Editing a minibinder against a Lin1244/Lin1753 domain-containing protein

The target is a Lin1244/Lin1753 domain-containing protein from Flavobacteriaceae.

Target sequence: MNKVMKHWFKHDFYTCNDHKMQKLDFKHPVVGYGIFFKVIELLYQNNGKLEYDLDFISFAISYDKDVINSVLNDFDLFTIQDEVLSNKRVLESIKEITEKSEKARASANRRYGN

Starting binder sequence: SEEEEEEEETERGLRLFQELYDLGVELAESEDPEERRAILDKMEEIVEEVLEMPNFRGLIAFLLSEIILEIEDLSEEEEDRLFEMHDELANYQ

Modelled complex:
């Protein structure tokens, strides 16, 4: 079996070929990607969940809150439930990277008698 | 102006994100251990630059976590280097 490059990055929100990201860029040219990625930044720093508070988010990332709210709600890129903002991909990544890190630590402990 | 400086910082941060993404693709495609080592060296240069960019540390850490999770053939050394880069950004302070 040939080693095959993993191409799922192409259909994720990282590239301009993703349909949701293309719609975002069409509606909010120039600023849409910036807002998206800065919100991803905030989510990752807050363990994947953040209070849905447009005043705070607008202050934190320095963009207009009406444009932010459009990015958060209009493109199926984020989840807002019970006033908690999240992103499915960020949550999955945090869970999986934490599990992978814990398994590596546990395996090392068994090798050295801990 | 402050507005121009913030826009330049954002543009720079997104360029570094794209560069790291492209390096991740190159790493996944490479079968040459020396080439892979050079790619990781370039990733570390990006990470060192991002340490001075508090508004992009989490974003770059997120991308590193995706690289670690999605590339199936990482050697133990490669994985350790990528985890170190990730943890440096995710746990900065």
């Amino acid at each position: 079996m040939n080693k095959v490059m993993k191409h799922w990055f192409k259909h994720d929100f990282y590239t301009c070929n993703d349909h949701k990201m293309q719609k975002l860029d069409f509606k909010h040219p120039v600023v849409g990607y910036g807002i998206f990625f800065k919100v991803i930044e905030l989510l990752y720093q807050n363990n994947g969940k953040l209070e849905y508070d447009l005043d705070f988010i607008s202050f934190a990332i320095s963009y207009d809150k009406d444009v932010i709210n459009s990015v958060l709600n209009d493109f199926d890129l984020f989840t807002i439930q019970d006033e908690v903002l999240s992103n499915k991909r960020v949550l999955e990544s945090i869970k999986e990277i934490t599990e992978k890190s814990e398994k590596a630590r546990a395996s090392a402990n068994r090798r050295y008698g801990n | 102006s402050e507005e121009e400086e913030e826009e330049e910082e954002t543009e720079r941060g997104l360029r570094l994100f794209q560069e790291l993404y492209d390096l991740g693709v190159e790493l996944a495609e490479s079968e040459d251990p020396e080439e892979r080592r050079a790619i990781l060296d370039k990733m570390e240069e990006i990470v060192e630059e991002v340490l001075e960019m508090p508004n992009f540390r989490g974003l770059i850490a997120f991308l590193l976590s995706e690289i670690i999770l999605e590339i199936e053939d990482l050697s133990e050394e490669e994985e350790d280097r990528l985890f170190e880069m990730h943890d440096e950004l995710a746990n900065y302070q």

All structures and outcomes here are computed predictions, not measurements.

1. Under R57W/L59R, predicted binding is far worse than for the parent sequence, the best design so far and here the starting binder. In binder helix 3, R57 only grazes target E41, whereas L59 rests against target F37 and I40 and hydrogen-bonds to E41 through its backbone. The mutant has no reliable modelled placement. A charge facing this hydrophobic patch is a plausible cause, although the bulky tryptophan may contribute. Neither edit is kept.

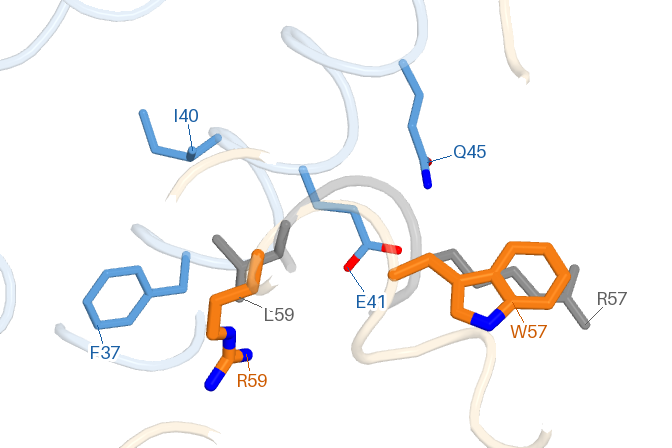
Binder edits L59R and R57W with target F37, I40, E41 and Q45, showing old side chains in gray, new ones in orange and target residues in blue. The close-ups each come from a single predicted structure, whose polar contacts are dashed; only those that persist from model to model count as bonds in the text.

2. Mutant F17Y/Y21H is predicted to be roughly affinity-preserving. In binder helix 1, Y17 meets target Y14 and F37 just as F17 does. Binder Y21 touches target F9 and hydrogen-bonds to the backbone of F9 and K10, while H21 bonds to target W8 and D12 instead. Binder E6 also gains a salt bridge to target K38. The exchanges appear to balance, and the parent sequence stays.

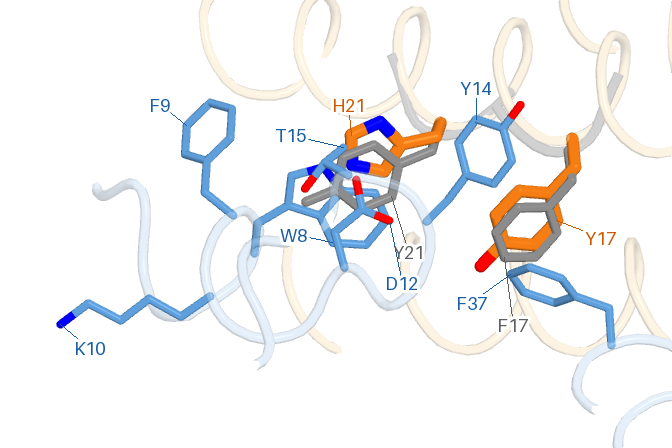
Binder edits Y21H and F17Y with target W8, F9, K10, D12, Y14 and F37.

3. Carrying V25I/E79A, the binder forms a weaker predicted interaction than the parent sequence. Binder V25, in helix 1, scarcely reaches target F9, but E79, in helix 4, forms a salt bridge with target K100. The mutant cannot be placed with confidence. Alanine cannot supply that charge pairing, which may explain the decline, though the larger isoleucine is not cleared. Both edits are dropped.

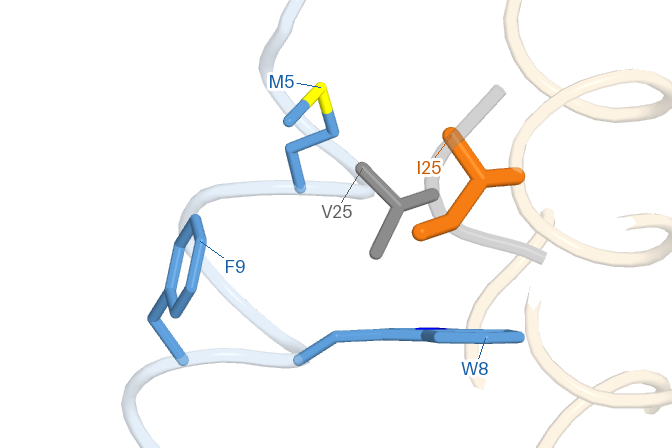
Binder edit V25I with target M5, W8 and F9.

4. For F62V, the model expects binding to fall. Binder F62 projects from helix 3 into a pocket lined by target F13, Y14, I40, Y44, R89, V90 and S93. No dependable complex emerges with valine, which is probably too short to fill the space of an aromatic ring. This lone edit ties the loss directly to position 62, and F62 is retained.

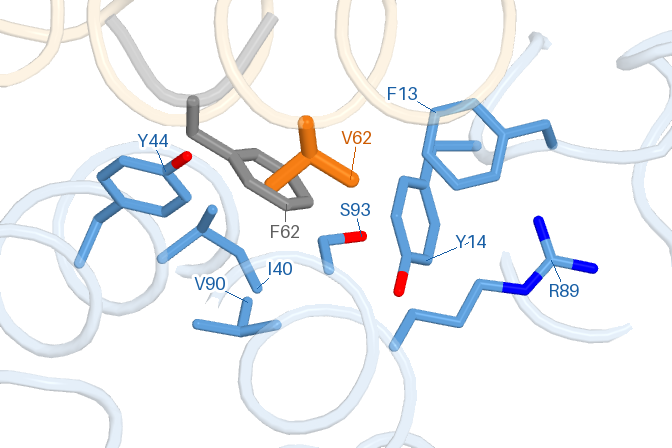
Binder edit F62V among target F13, Y14, I40, Y44, R89, V90 and S93.

5. The F17D/F62L mutant looks, in the prediction, like a worse binder than the parent sequence. It removes the binder ring lying against target Y14 and F37 as well as the ring in the pocket, and its bound position is uncertain. Aspartate brings a charge to an aromatic surface, while leucine is hydrophobic but lacks the broad face of phenylalanine. Either could be costly, and neither is kept.

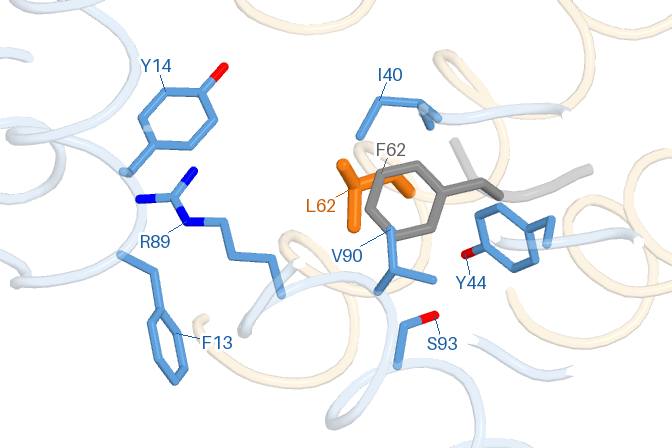
Binder edit F62L among target F13, Y14, I40, Y44, R89, V90 and S93.

6. Introducing E66Q/E72M is expected to leave binding about intact. Binder E66, in helix 3, forms a salt bridge with target R89 and a hydrogen bond with S93. Glutamine gives up the bridge, keeps the hydrogen bond and settles against target F9 and F13, perhaps in compensation. Binder loop position 72 loses a faint contact with target K6, and binder S65 loses its bond to target S93. The parent sequence is unchanged.

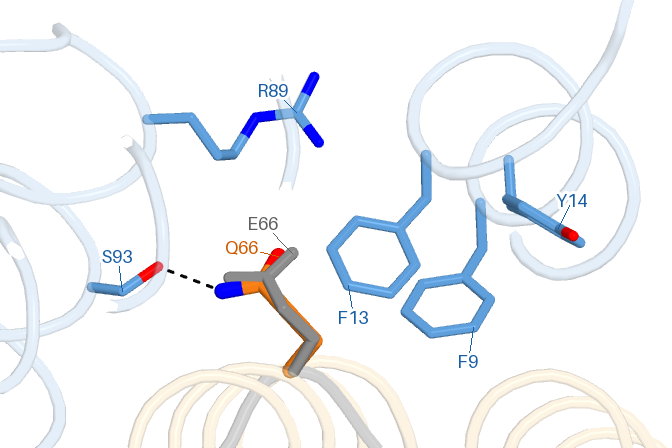
Binder edit E66Q with target F9, F13, Y14, R89 and S93.

7. Under F17L/E70K, modelled binding is worse. In the parent sequence, binder F17 lies against target Y14 and F37, and binder E70, in helix 3, against target W8. The mutant yields no trustworthy complex. A preference for a ring at position 17 would fit the tyrosine, aspartate and leucine results, but the charge reversal at 70 could also matter. Both edits are discarded.

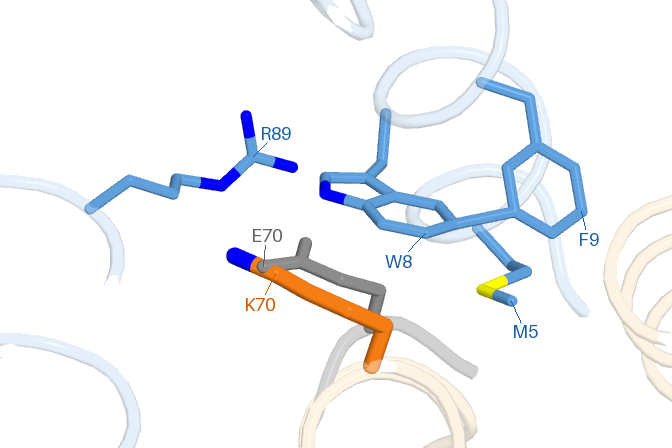
Binder edit E70K with target M5, W8, F9 and R89.

8. Mutant E31D/L69M is predicted to be affinity-lowering. Binder E31 occupies a loop with no lasting target contact, whereas L69, in helix 3, sits against target S93, E96 and I97. The mutant's placement is unresolved. Flexible methionine may fit this helical surface less well than branched leucine, although an effect of the loop edit remains possible. The parent sequence stays.

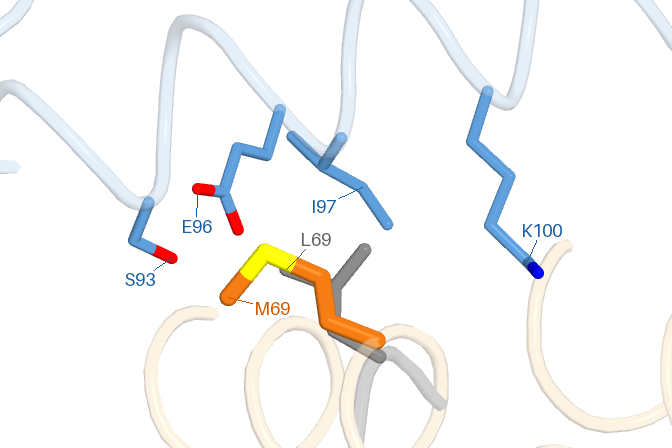
Binder edit L69M with target S93, E96, I97 and K100.

9. Carrying A28S/L59E, the binder forms a far weaker computed interaction than the parent sequence. Binder A28, in helix 1, has no regular partner on the target, so suspicion falls on glutamate replacing leucine beside target F37, I40 and the acidic E41. No reliable complex is found. Together with mutant 1, this suggests that position 59 tolerates neither sign of charge, though both mutants carry a second edit. Nothing is carried forward.

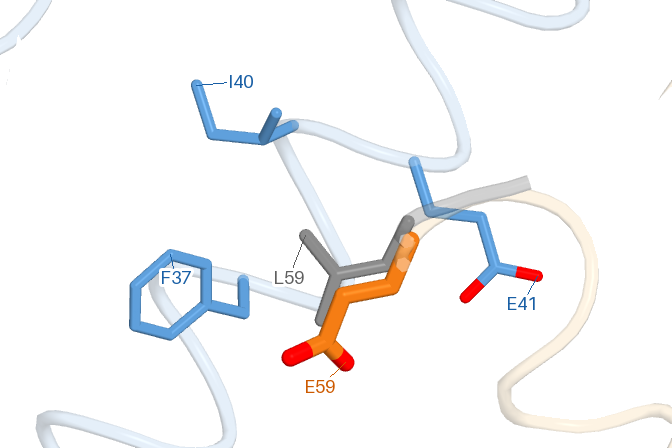
Binder edit L59E with target F37, I40 and E41.

10. For N55G, the model expects binding to rise. This binder residue, in the loop before helix 3, only brushes target E41 both before and after the edit. Its neighbors F56 and R57, however, gain backbone hydrogen bonds to E41. Elsewhere, binder H86 gains packing against target Y44, and binder F17 loses contact with target F37. Glycine permits backbone angles that are difficult for other residues and may let the loop approach E41 more favorably. N55G enters the parent sequence.

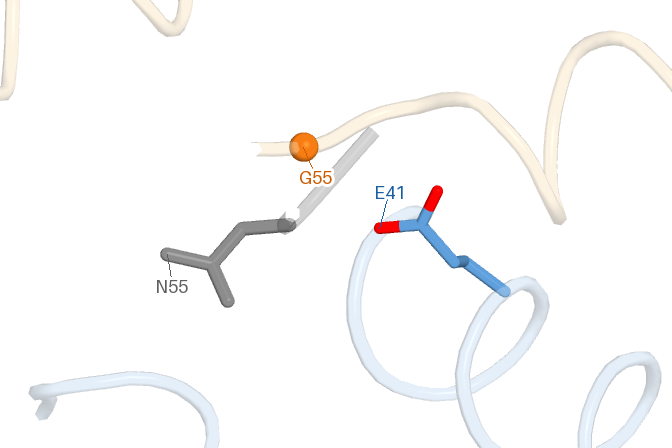
Binder edit N55G with target E41.

11. The L59P/E70Q mutant looks like a better binder than the parent sequence in the model. Binder L59 contacts target F37 and E41; proline also reaches I40, though it has no amide hydrogen to keep the backbone bond to E41. Binder Q70 meets target W8, which E70 no longer steadily touches in this parent sequence. The whole binder shifts, its E6 pairing with target K38 and its E7 and T10 reaching target V30. In exchange, binder F56 loses its bond to target E41, and binder F62 and H86 lose packing against target I40 and Y44, respectively. Proline often suits the first turn of a helix and may steady helix 3, but the edits cannot be credited separately. Both are kept.

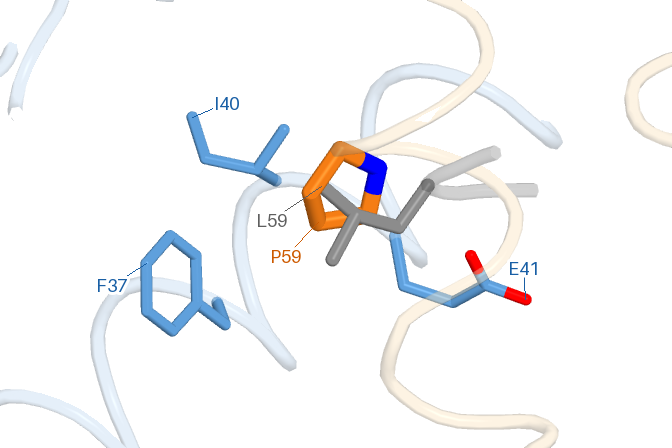
Binder edit L59P with target F37, I40 and E41.

12. Introducing D73S is predicted to leave binding essentially unchanged. Binder loop residue D73 makes only a glancing contact with target K3, and serine makes no persistent one. Binder Y21 also loses its hydrogen bond to the backbone of target F9, without evident cost. Position 73 seems peripheral, and the edit is not adopted.

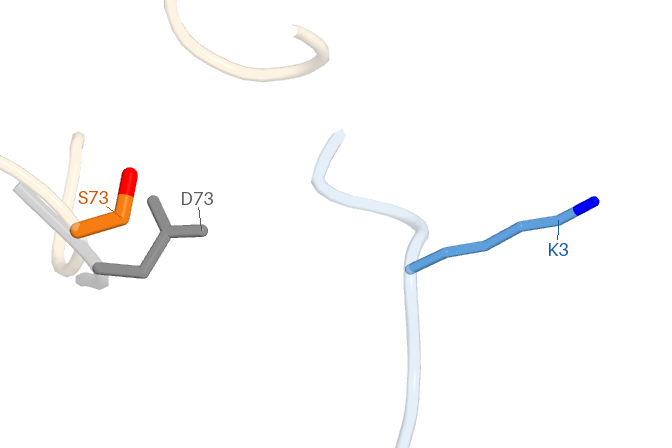
Binder edit D73S with target K3.

13. Under G24F/L69H, predicted binding is far worse. Binder G24, in helix 1, has no stable target contact, while L69 leans on target E96 and I97. The mutant cannot be positioned reliably. Polar histidine may be a poor partner for target I97, and a ring replacing glycine may crowd its surroundings. Both edits are rejected.

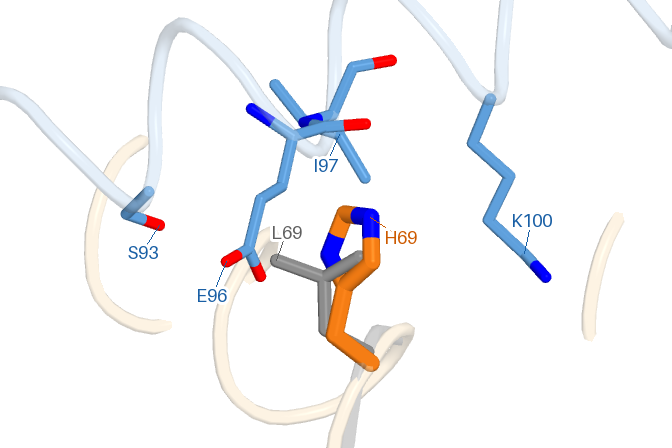
Binder edit L69H, laid onto the pose of the parent sequence, with target S93, E96, I97 and K100.

14. Mutant G55R/P59L is computed to be strongly affinity-lowering. Binder G55 skims target F37, K38 and E41, whereas arginine places a positive charge close to that of K38. Leucine at binder position 59 restores the backbone bond to target E41 but loses packing against I40 and E41. Binder E7 and T10 leave target V30, and T10 also leaves target Y33, although binder F62 and E79 gain contacts. Charge repulsion and the loss of the glycine and proline geometry probably contribute. The parent sequence stands.

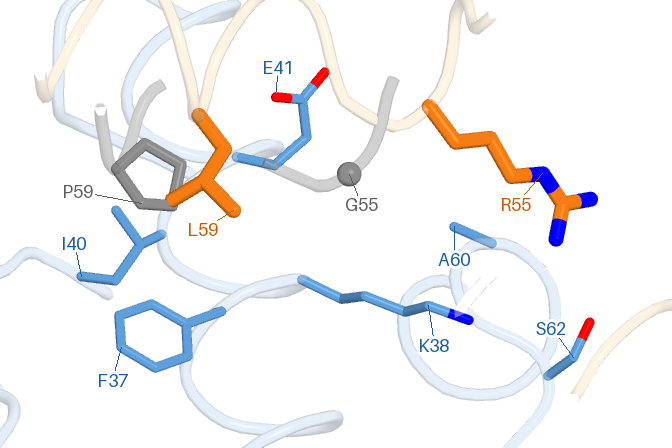
Binder edits P59L and G55R with target F37, K38, I40 and E41.

15. Carrying R57A/F83H, the binder forms a much weaker predicted interaction than the parent sequence. Binder R57 bonds to target E41 through its backbone, which alanine could in principle also do. Binder F83, in helix 4, covers target I97, K100 and S101, making the smaller, more polar histidine the likelier culprit. With no credible mutant complex, that remains an inference. Neither edit is kept.

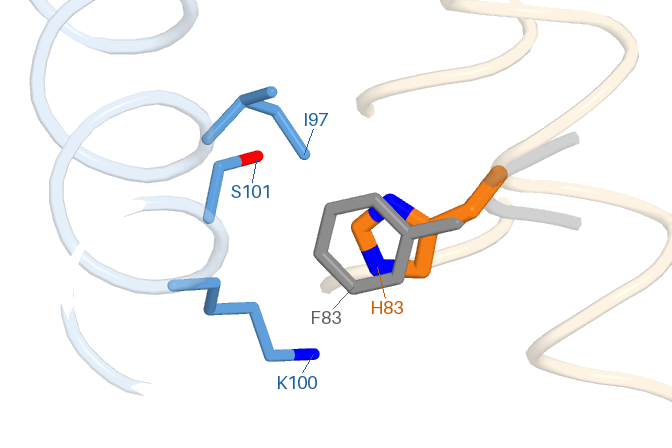
Binder edit F83H with target I97, K100 and S101.

16. For S65A/Q70H, the model expects binding to rise. In binder helix 3, A65 keeps serine's contact with target I97 but gives up the hydrogen bond to S93, a bond also lost without net harm in mutant 6. Binder H70 touches target W8 as glutamine does, and binder L69 regains contact with target S93. These small changes do not clearly explain the gain. Alanine's preference for helices and a ring beside tryptophan may each help. Both edits join the parent sequence.

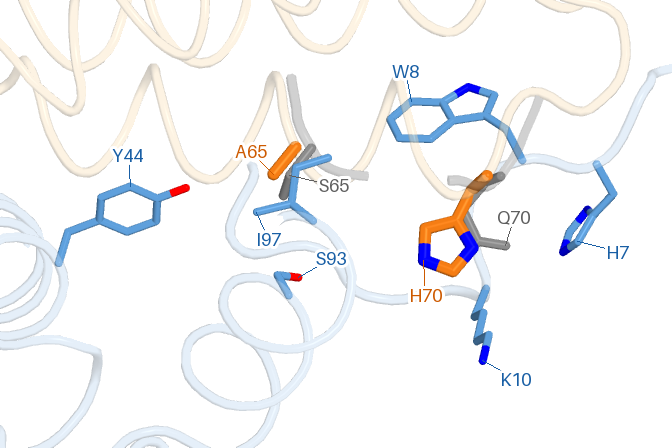
Binder edits S65A and Q70H with target H7, W8, K10, Y44, S93 and I97.

17. The G24Y/G55Y mutant looks like a far worse binder than the parent sequence in the prediction. Binder G24 now has a backbone hydrogen bond to target W8, which Y24 trades for packing. Binder Y55 extends to target K38 and I61 and bonds to the backbone of A60. Binder T10 gains a hydrogen bond to target K38, and binder E76 a salt bridge to target R111, but binder E6 loses its links to target K38 and Y63. The large rings may displace better interactions than they create, and both glycines are retained.

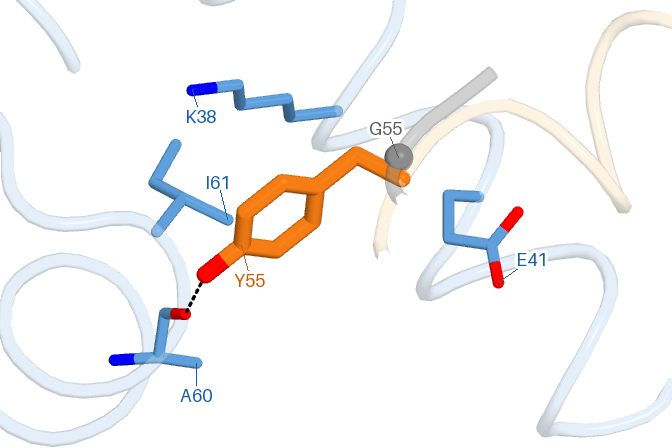
Binder edit G55Y with target K38, E41, A60 and I61.

18. Introducing P59F is expected to lower binding. Phenylalanine keeps proline's contacts with target F37 and I40 and reaches F36 in place of E41. Binder F62 gains target I40, and binder F17 moves from target F37 to F13 and T15. Meanwhile, binder E6 loses its salt bridge to target K38, and binder T10 leaves target G34. Hydrophobicity alone seems insufficient here, since the larger side chain appears to disturb the seating of helix 1. P59 stays.

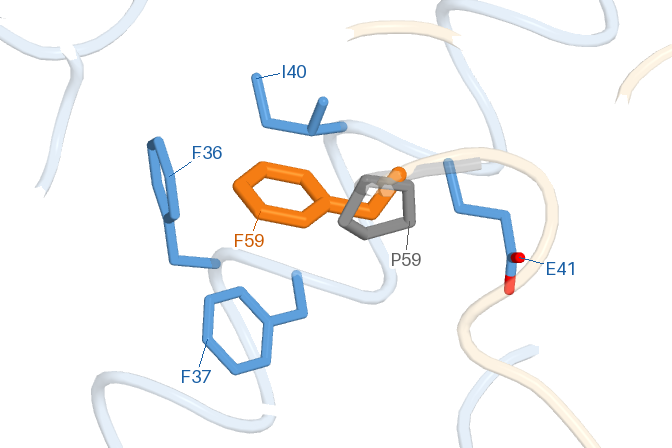
Binder edit P59F with target F36, F37, I40 and E41.

The best design overall is mutant 16, which differs from the start by N55G/L59P/S65A/E70H. Its predicted binding is far better than that of the starting binder, and its interface is modelled with confidence.

Final binder sequence: SEEEEEEEETERGLRLFQELYDLGVELAESEDPEERRAILDKMEEIVEEVLEMPGFRGPIAFLLAEIILHIEDLSEEEEDRLFEMHDELANYQ

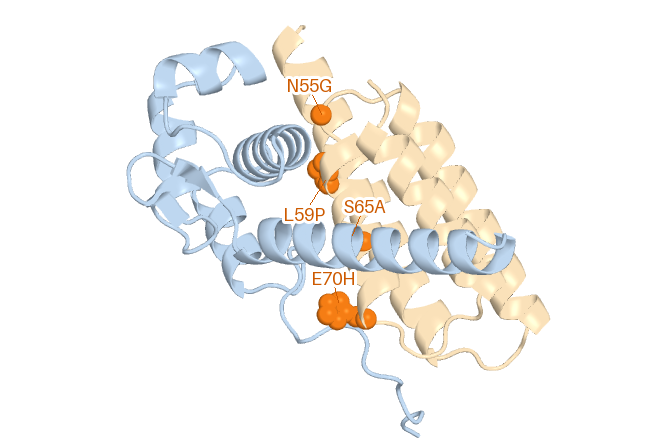
The final complex, with the target in pale blue, the binder in pale orange and side chains that differ from the start as orange spheres.

The predictions favor a binder that covers this target's aromatic and hydrophobic surfaces with closely fitted side chains. The clearest case is binder F62, in the pocket around target F13, Y14 and Y44. Paired edits also suggest keeping an aromatic ring at binder position 17 against target Y14 and F37, and binder L69 and F83 against target I97. Small A65 beside target I97 and H70 beside target W8 are favored together.

At the entrance to binder helix 3, the predictions favor glycine at 55 and compact, nonpolar proline at 59, with the backbone of R57 and G58 bonding to target E41. Salt bridges from binder E6 to target K38 and from binder E79 to target K100 accompany this arrangement. The predictions disfavor a small side chain at binder position 62 and a large ring at 59. On the less direct evidence of paired edits, they also disfavor charge at 59, bulk at 24 or 55, positive charge near target K38, and histidine at binder positions 69 and 83.